# Minibinder substitutions against an HPt domain-containing protein

The target was an HPt domain-containing protein from Candidatus Melainabacteria bacterium.

Target sequence: MPMPDDDANNPEYDEALEEVLKTLRADYLNELPDRLAEMNGHVEKAMSNKENPVEWLKEAHTIAHRLAGTAGSYGFAGLSRAAAELDQYLKKLLKTDEDAGPVANRLNWQTLAELVEGMNKAVPSQQTEL

Starting binder: SEVERLLEEIEEVADEIEELLKRAEEALPRRVRLLRGLKERLVRMIRAKGNPSEDEARRALRILRKAREIAESWVYALNP

The two are predicted to dock like this:
């Protein structure tokens, strides 16, 4: 796939973009299972350490934030919306005023589990290949 | 002229893309190389025209704005 086409090729602007997007989307999809497994693992660690979940929730938040910010650019709107819900929940939880009390007392574990499940369910239909 | 204004904006957006790519390069080197290649190809194609039409300039600018959006998403994702 030659990129340079020296003198004539105005009609190739859209083709050049499409080729790059196709590659970027494939790279994103290749990484996605590992990112979701990592996020799920952090949430499981937080659930296994409910008195002190903050550091694992921060790690899960980082992954959700990345997915919420990037998935829409590649056409994964369902994943983007699900990730944004988890991102917003965790952002509010983790950055609330210091006077609000411990995260462990304010966290709704059923809500967190439902948000994580929503993300995991949003992925499979985007990865069907021809 | 309108073409001259569009060409100036093309250069500005291309510079913005490069600033964003430098911030993402350590974390995402392959993606940065792909998007930098697109940016450089588009700028080279429009510069080689010598006298591009308004439609050509608008098309190139639209694609560069999409590239900027993508680069912005990478920087956003790397800085929660």

Nothing here was measured experimentally; all structures and effects on binding were computational predictions.

## R59->M

With R59->M, in the binder's third helix, the design was predicted to bind worse than the start, which remained the current lead. Methionine lay against target Y13, as arginine had. Binder E56 gained a hydrogen bond to that tyrosine, while the backbone of binder Y76 lost one to target H65. Removing a positive charge near the acidic target D14 may have contributed.

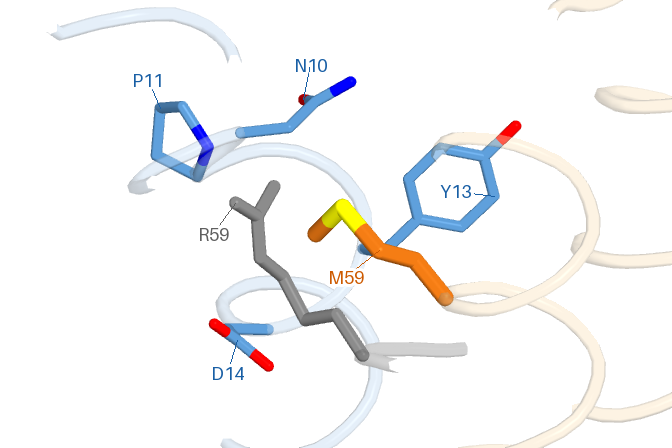
R59->M is shown near target N10, P11, Y13 and D14, with the old side chain gray, the new one orange and target residues blue. Throughout, dashed lines are the polar contacts of just the one model drawn; the text goes by what most predictions agree on, which may be fewer bonds.

## R44->Y and R59->E

Combining R44->Y with R59->E gave a design predicted to bind far worse. It could not be placed reliably on the target, leaving no new contacts to read. Binder R44, in the second helix, had made no lasting contact, whereas R59 had rested on target Y13. Glutamate might have been repelled by the nearby target acids, but either substitution could have been responsible.

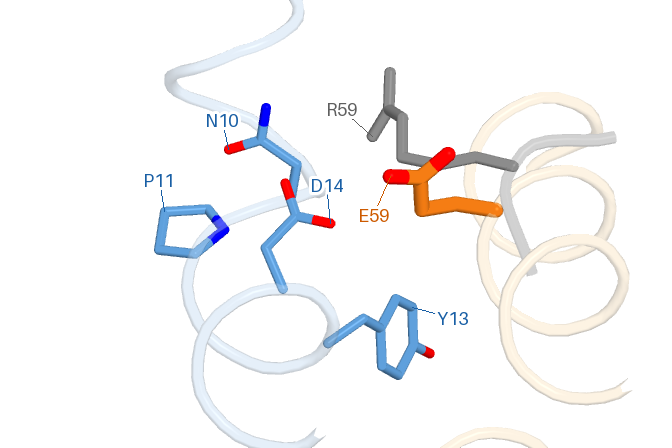
R59->E is shown with target N10, P11, Y13 and D14.

## R30->Q and K49->R

R30->Q and K49->R, both in the second helix, left predicted binding about the same and were not kept. Neutral glutamine gave up the salt bridge from binder R30 to target D27, and position 49 traded a faint contact with target N10 for one with Y13. The bridge seemed dispensable, unless the new arginine compensated.

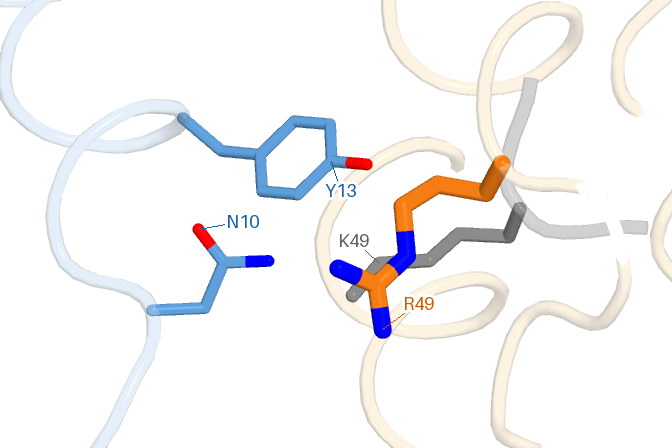
K49->R is shown beside target N10 and Y13.

## I70->V

The third-helix substitution I70->V was predicted to bind far worse. Isoleucine had only grazed target L21 and Y74, yet removing a single methyl group left no trustworthy bound arrangement. Such light contacts did not explain the loss; isoleucine may have helped support the surrounding binder side chains.

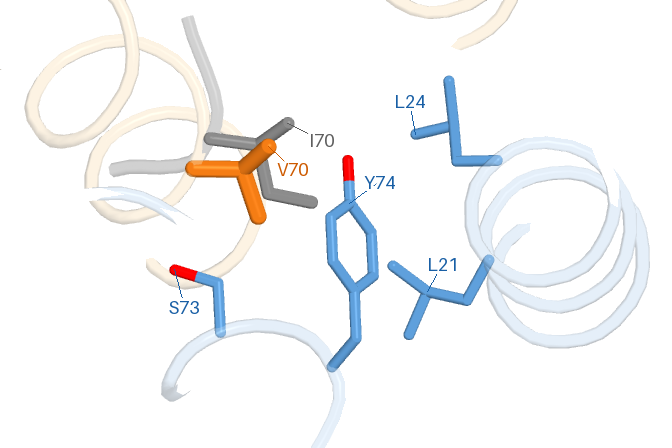
I70->V is shown among target L21, L24, S73 and Y74.

## R44->K and I46->K

Predicted binding was worse with R44->K and I46->K in the second helix. Position 44 had no persistent target contact either way, and lysine at 46 lost isoleucine's slight touch on target Y13. The binder shifted, and its I63 also left Y13. A charge replacing a hydrophobic residue may have unsettled this patch, although the substitutions were not separated.

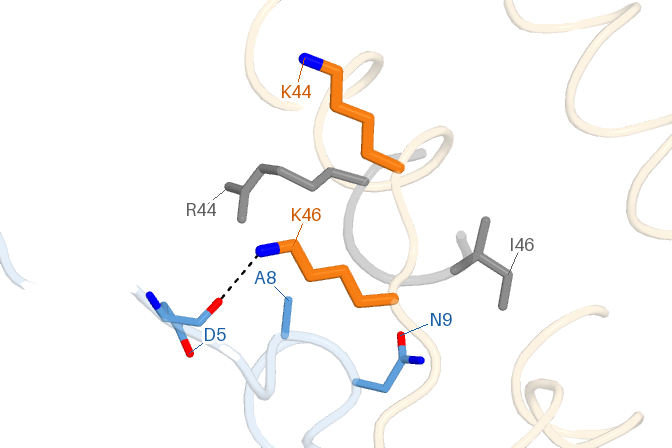
R44->K and I46->K are shown with target D5, A8 and N9, with the old binder overlaid on the new pose.

## I63->V

The design carrying I63->V, in the third helix, was predicted to bind better and became the current lead. Valine retained isoleucine's contacts with target Y13, D14 and L17, and farther along the binder, the N79 backbone gained a hydrogen bond to target H65. The shorter branched side chain may have let the helix settle more comfortably while still covering the same surface.

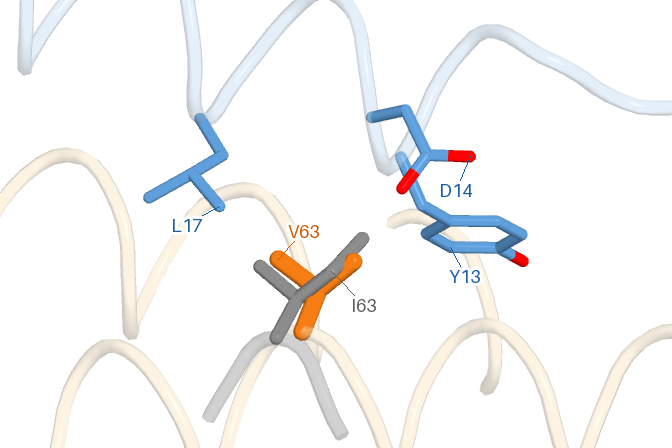
I63->V is shown against target Y13, D14 and L17.

## A77->N

Near the end of the third helix, A77->N made predicted binding far worse. Alanine had nestled against target R66 and G69. Asparagine stayed against G69 and hydrogen-bonded to its backbone, but lost R66. Meanwhile, binder Y76 lost its backbone hydrogen bond to target H65 and its packing with H65 and G69. The new polar contact apparently did not repay the disturbance next door.

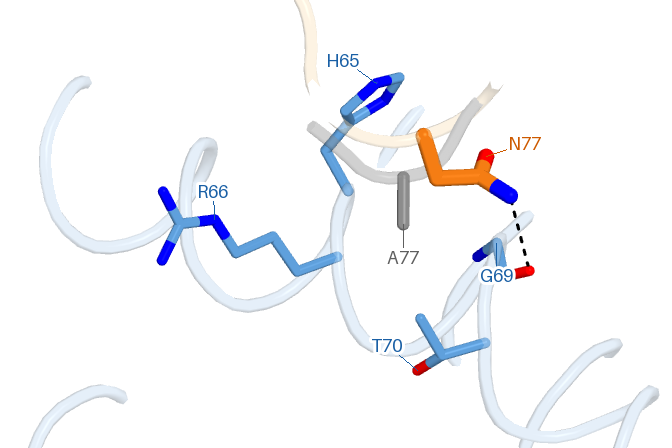
A77->N is shown with target H65, R66, G69 and T70.

## A77->Y and L78->D

A design with A77->Y and L78->D was predicted to bind about as well as the current lead, which stayed in place. Tyrosine lay against target H65 and G69, while aspartate brushed target R66, as leucine had, and also T70. Binder Y76 lost its hold on H65. Target S73 lost a hydrogen bond from binder S73, but its backbone gained one from binder K66. Gains and losses may have balanced, with the new ring standing in for Y76.

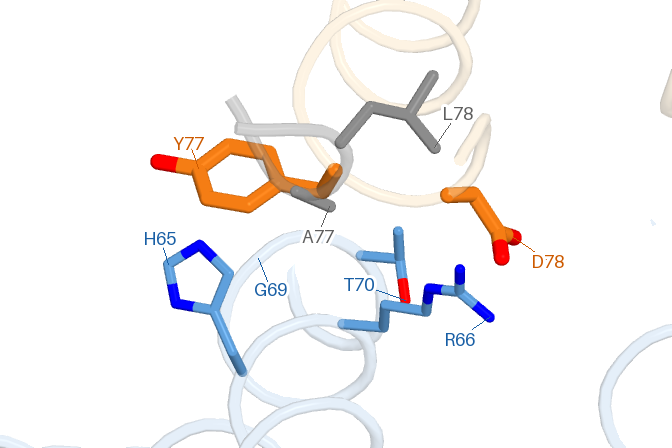
A77->Y and L78->D are shown near target H65, R66, G69 and T70.

## L34->V and A77->I

Together, L34->V and A77->I were predicted to bind worse. In the second helix, valine kept leucine's contacts with target T23 and L24 and added V20. Isoleucine at 77 met target R66 and T70 but left G69. Target H65 lost its backbone hydrogen bonds from binder Y76 and N79, along with its contact with binder P80. That loosening of the binder's tail was a plausible cause, though neither substitution was tested alone.

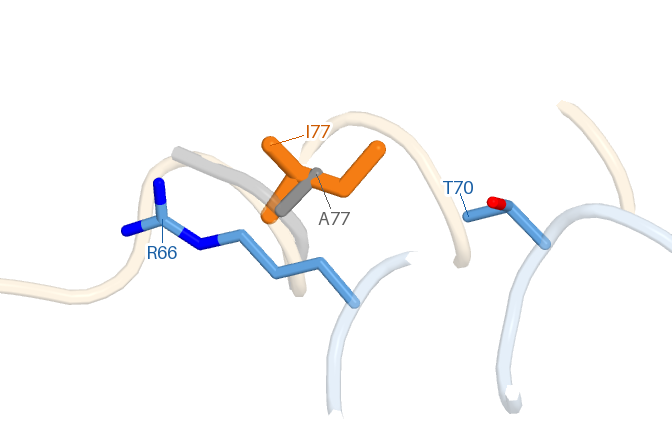
A77->I is shown beside target R66 and T70, with the old binder overlaid on the new pose.

## L28->F

L28->F, in the loop between the first two helices, made no real difference to predicted binding and was left behind. Leucine had made no consistent target contact, and phenylalanine only skimmed target R66. The ring probably sat too far toward the rim to bury useful surface.

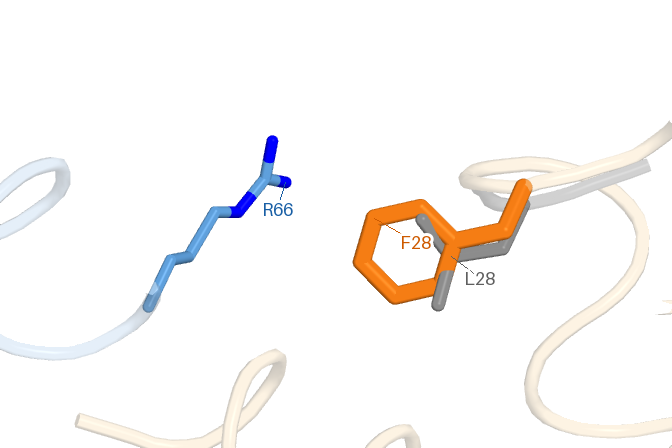
L28->F is shown near target R66.

## A27->G and R31->P

With A27->G and R31->P, predicted binding was better, and both entered the current lead. Glycine, at the end of the first helix, brushed target R66 just as alanine had. Proline, early in the second, stayed against target L24 but gave up arginine's salt bridge to target E31. Binder R59 also lost contact with target Y13 and D14, and binder Y76 with target G69.

These losses did not explain the gain. Glycine often suits the end of a helix and proline the first turn, so the pair may have favored a better-fitting backbone.

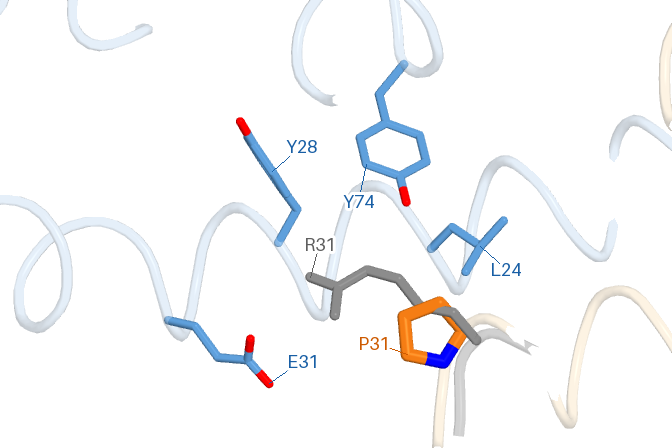
R31->P is shown with target L24, Y28, E31 and Y74.

## L34->Y

Predicted binding was essentially unchanged by L34->Y, so leucine stayed. Tyrosine covered the same target residues, T23 and L24, and binder R59 recovered its contact with target Y13 and its salt bridge to D14. This second-helix site apparently had room for a ring but did not reward it.

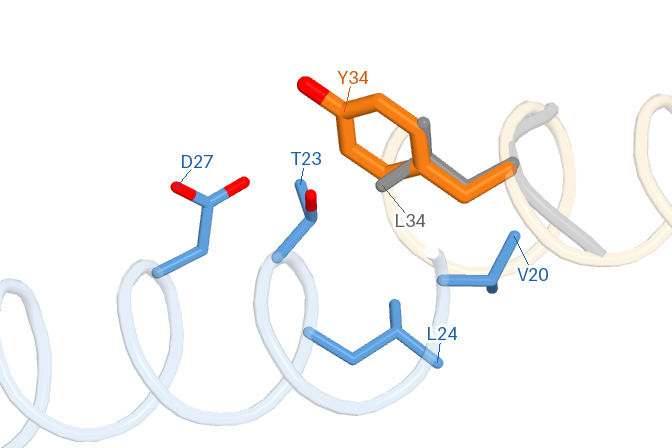
L34->Y is shown alongside target V20, T23, L24 and D27.

## W74->Y

W74->Y, in the third helix, was predicted to bind better and joined the current lead. Tryptophan had leaned on target L24 and hydrogen-bonded to the target's own Y74. Tyrosine also made that hydrogen bond, but packed with target T70 and Y74 instead. Binder I70 settled onto target L21, while binder P31 left target L24 and binder L34 left target T23. The smaller ring may have allowed a closer fit along the third helix.

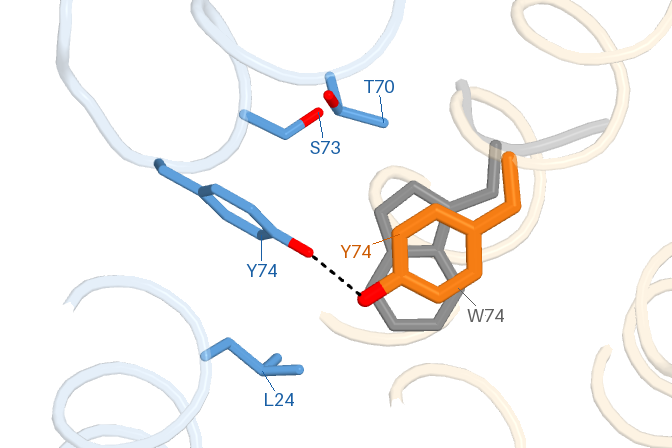
W74->Y is shown among target L24, T70, S73 and Y74.

## L38->W and L42->I

The second-helix pair L38->W and L42->I was predicted to bind far worse. Tryptophan still met target A16, L17 and V20, and isoleucine still met target Y13, but binder R41 came away from A16. So small a change in contacts hardly accounted for the result. The bulky indole may have crowded the helices, or isoleucine's branching may have fitted poorly.

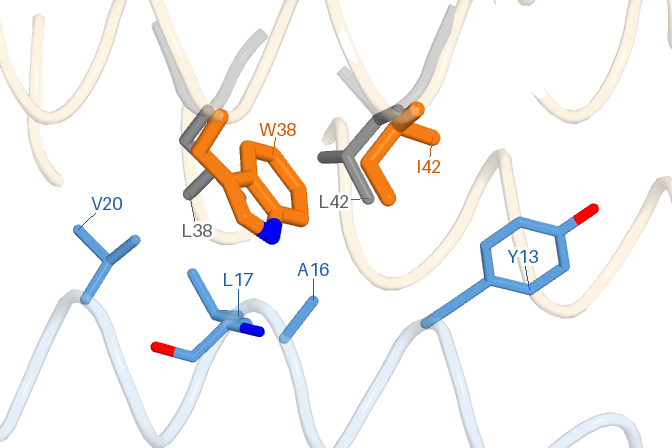
L38->W and L42->I are shown against target Y13, A16, L17 and V20.

## V63->F

Introducing V63->F made predicted binding far worse. Phenylalanine kept target Y13 and L17 but lost D14. Along the third helix, binder R62 lost its salt bridge to target D14, K66 left target L17, and I70 left target L21. The ring probably propped the helix away from the target, consistent with valine having outperformed the larger isoleucine.

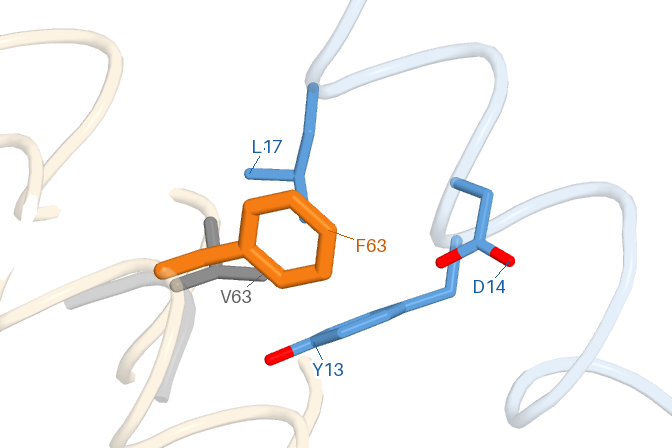
V63->F is shown with target Y13, D14 and L17.

## R62->Y and A77->P

The design with R62->Y and A77->P was predicted to bind far worse. Tyrosine forfeited arginine's salt bridges to target D7 and D14, and proline kept target R66 but lost G69. Binder Y74 left target T70, and binder Y76 let go of target H65, although binder E56 gained contact with target N10. The lost charge, a proline distorting the third helix, or both could have been responsible.

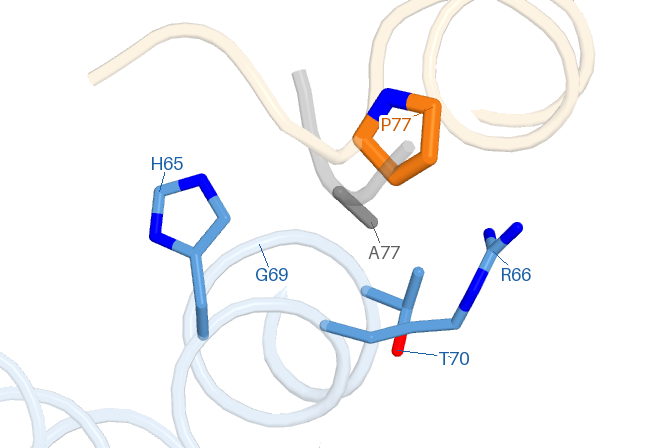
A77->P is shown near target H65, R66, G69 and T70.

## M45->H

For M45->H, in the second helix, predicted binding was about level with the current lead, and methionine was retained. Histidine preserved the contacts with target E12 and Y13 and added a hydrogen bond to E12, while binder L34 regained target T23. The new bond may merely have offset the cost of drawing polar groups out of water.

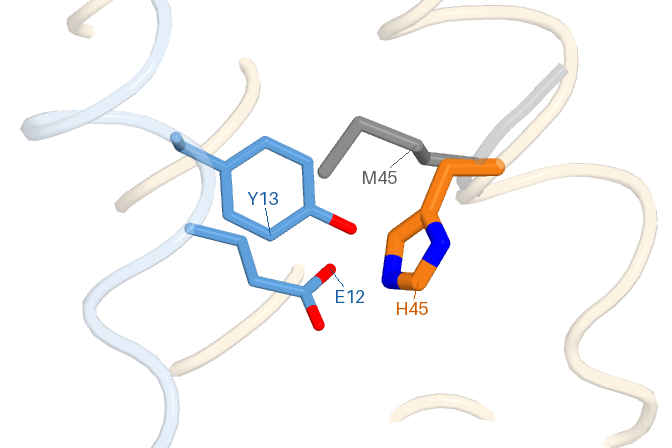
M45->H is shown beside target E12 and Y13.

## E56->M

E56->M, early in the third helix, was predicted to bind worse and was not adopted. Glutamate had sat near the like charge of target E12, but had also rested against and hydrogen-bonded to target Y13. Methionine contacted only E12, and the binder shifted. Binder P31, L35 and V63 gained target D27, L24 and L21, respectively, while R30 lost its bridge to target D27 and L38 left target A16 and V20. Holding Y13 apparently mattered more than relieving the repulsion.

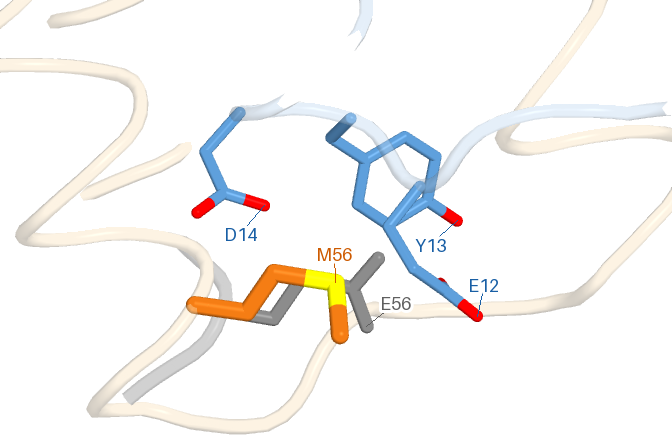
E56->M is shown with target E12, Y13 and D14, with the old binder overlaid on the new pose.

## The final design and what the target favored

The best design carried A27->G, R31->P, I63->V and W74->Y. It was predicted to bind far better than the start, with a confidently modelled interface.

Final binder: SEVERLLEEIEEVADEIEELLKRAEEGLPRPVRLLRGLKERLVRMIRAKGNPSEDEARRALRVLRKAREIAESYVYALNP

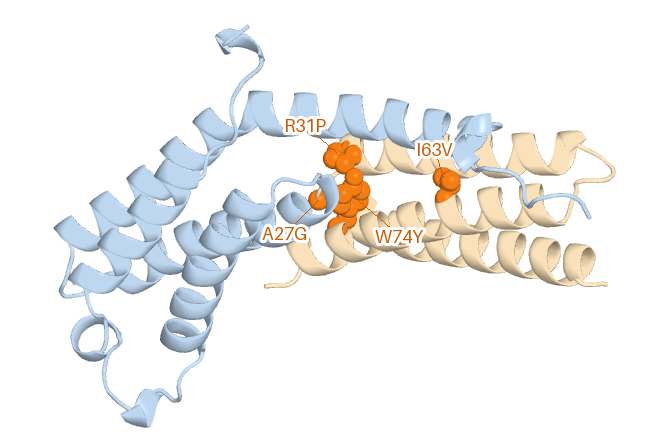
The final complex is shown with the target pale blue, the binder pale orange and the side chains that differ from the start as orange spheres.

The predictions favored modestly sized hydrophobic side chains along the target helix bearing Y13, A16, L17, V20, L21 and L24. Binder L34, L38, L42, V63 and I70 supplied them. Size mattered: valine suited position 63, position 70 needed isoleucine over valine, and position 34 tolerated a ring. Around target Y13, the predictions favored a hydrogen-bonding glutamate at binder 56, with methionine or histidine at 45. Arginines at binder 59 and 62 complemented the acidic target D7 and D14.

Farther along, the predictions favored tyrosine over tryptophan at binder 74, facing target T70 and Y74. Alanine at 77 sat against target R66 and G69, with binder Y76, N79 and P80 holding target H65. No replacement at 77 improved predicted binding, although tyrosine was tolerated alongside L78->D. Glycine at 27 and proline at 31 were favored as a pair.

The predictions argued against phenylalanine at binder 63, asparagine at 77 and methionine at 56 or 59. Tryptophan at 38, lysine at 46, glutamate at 59, tyrosine at 62 and proline or isoleucine at 77 were also suspect, though each was tested only with another substitution. Overall, a comfortable fit appeared to count for more than an added hydrogen bond or salt bridge.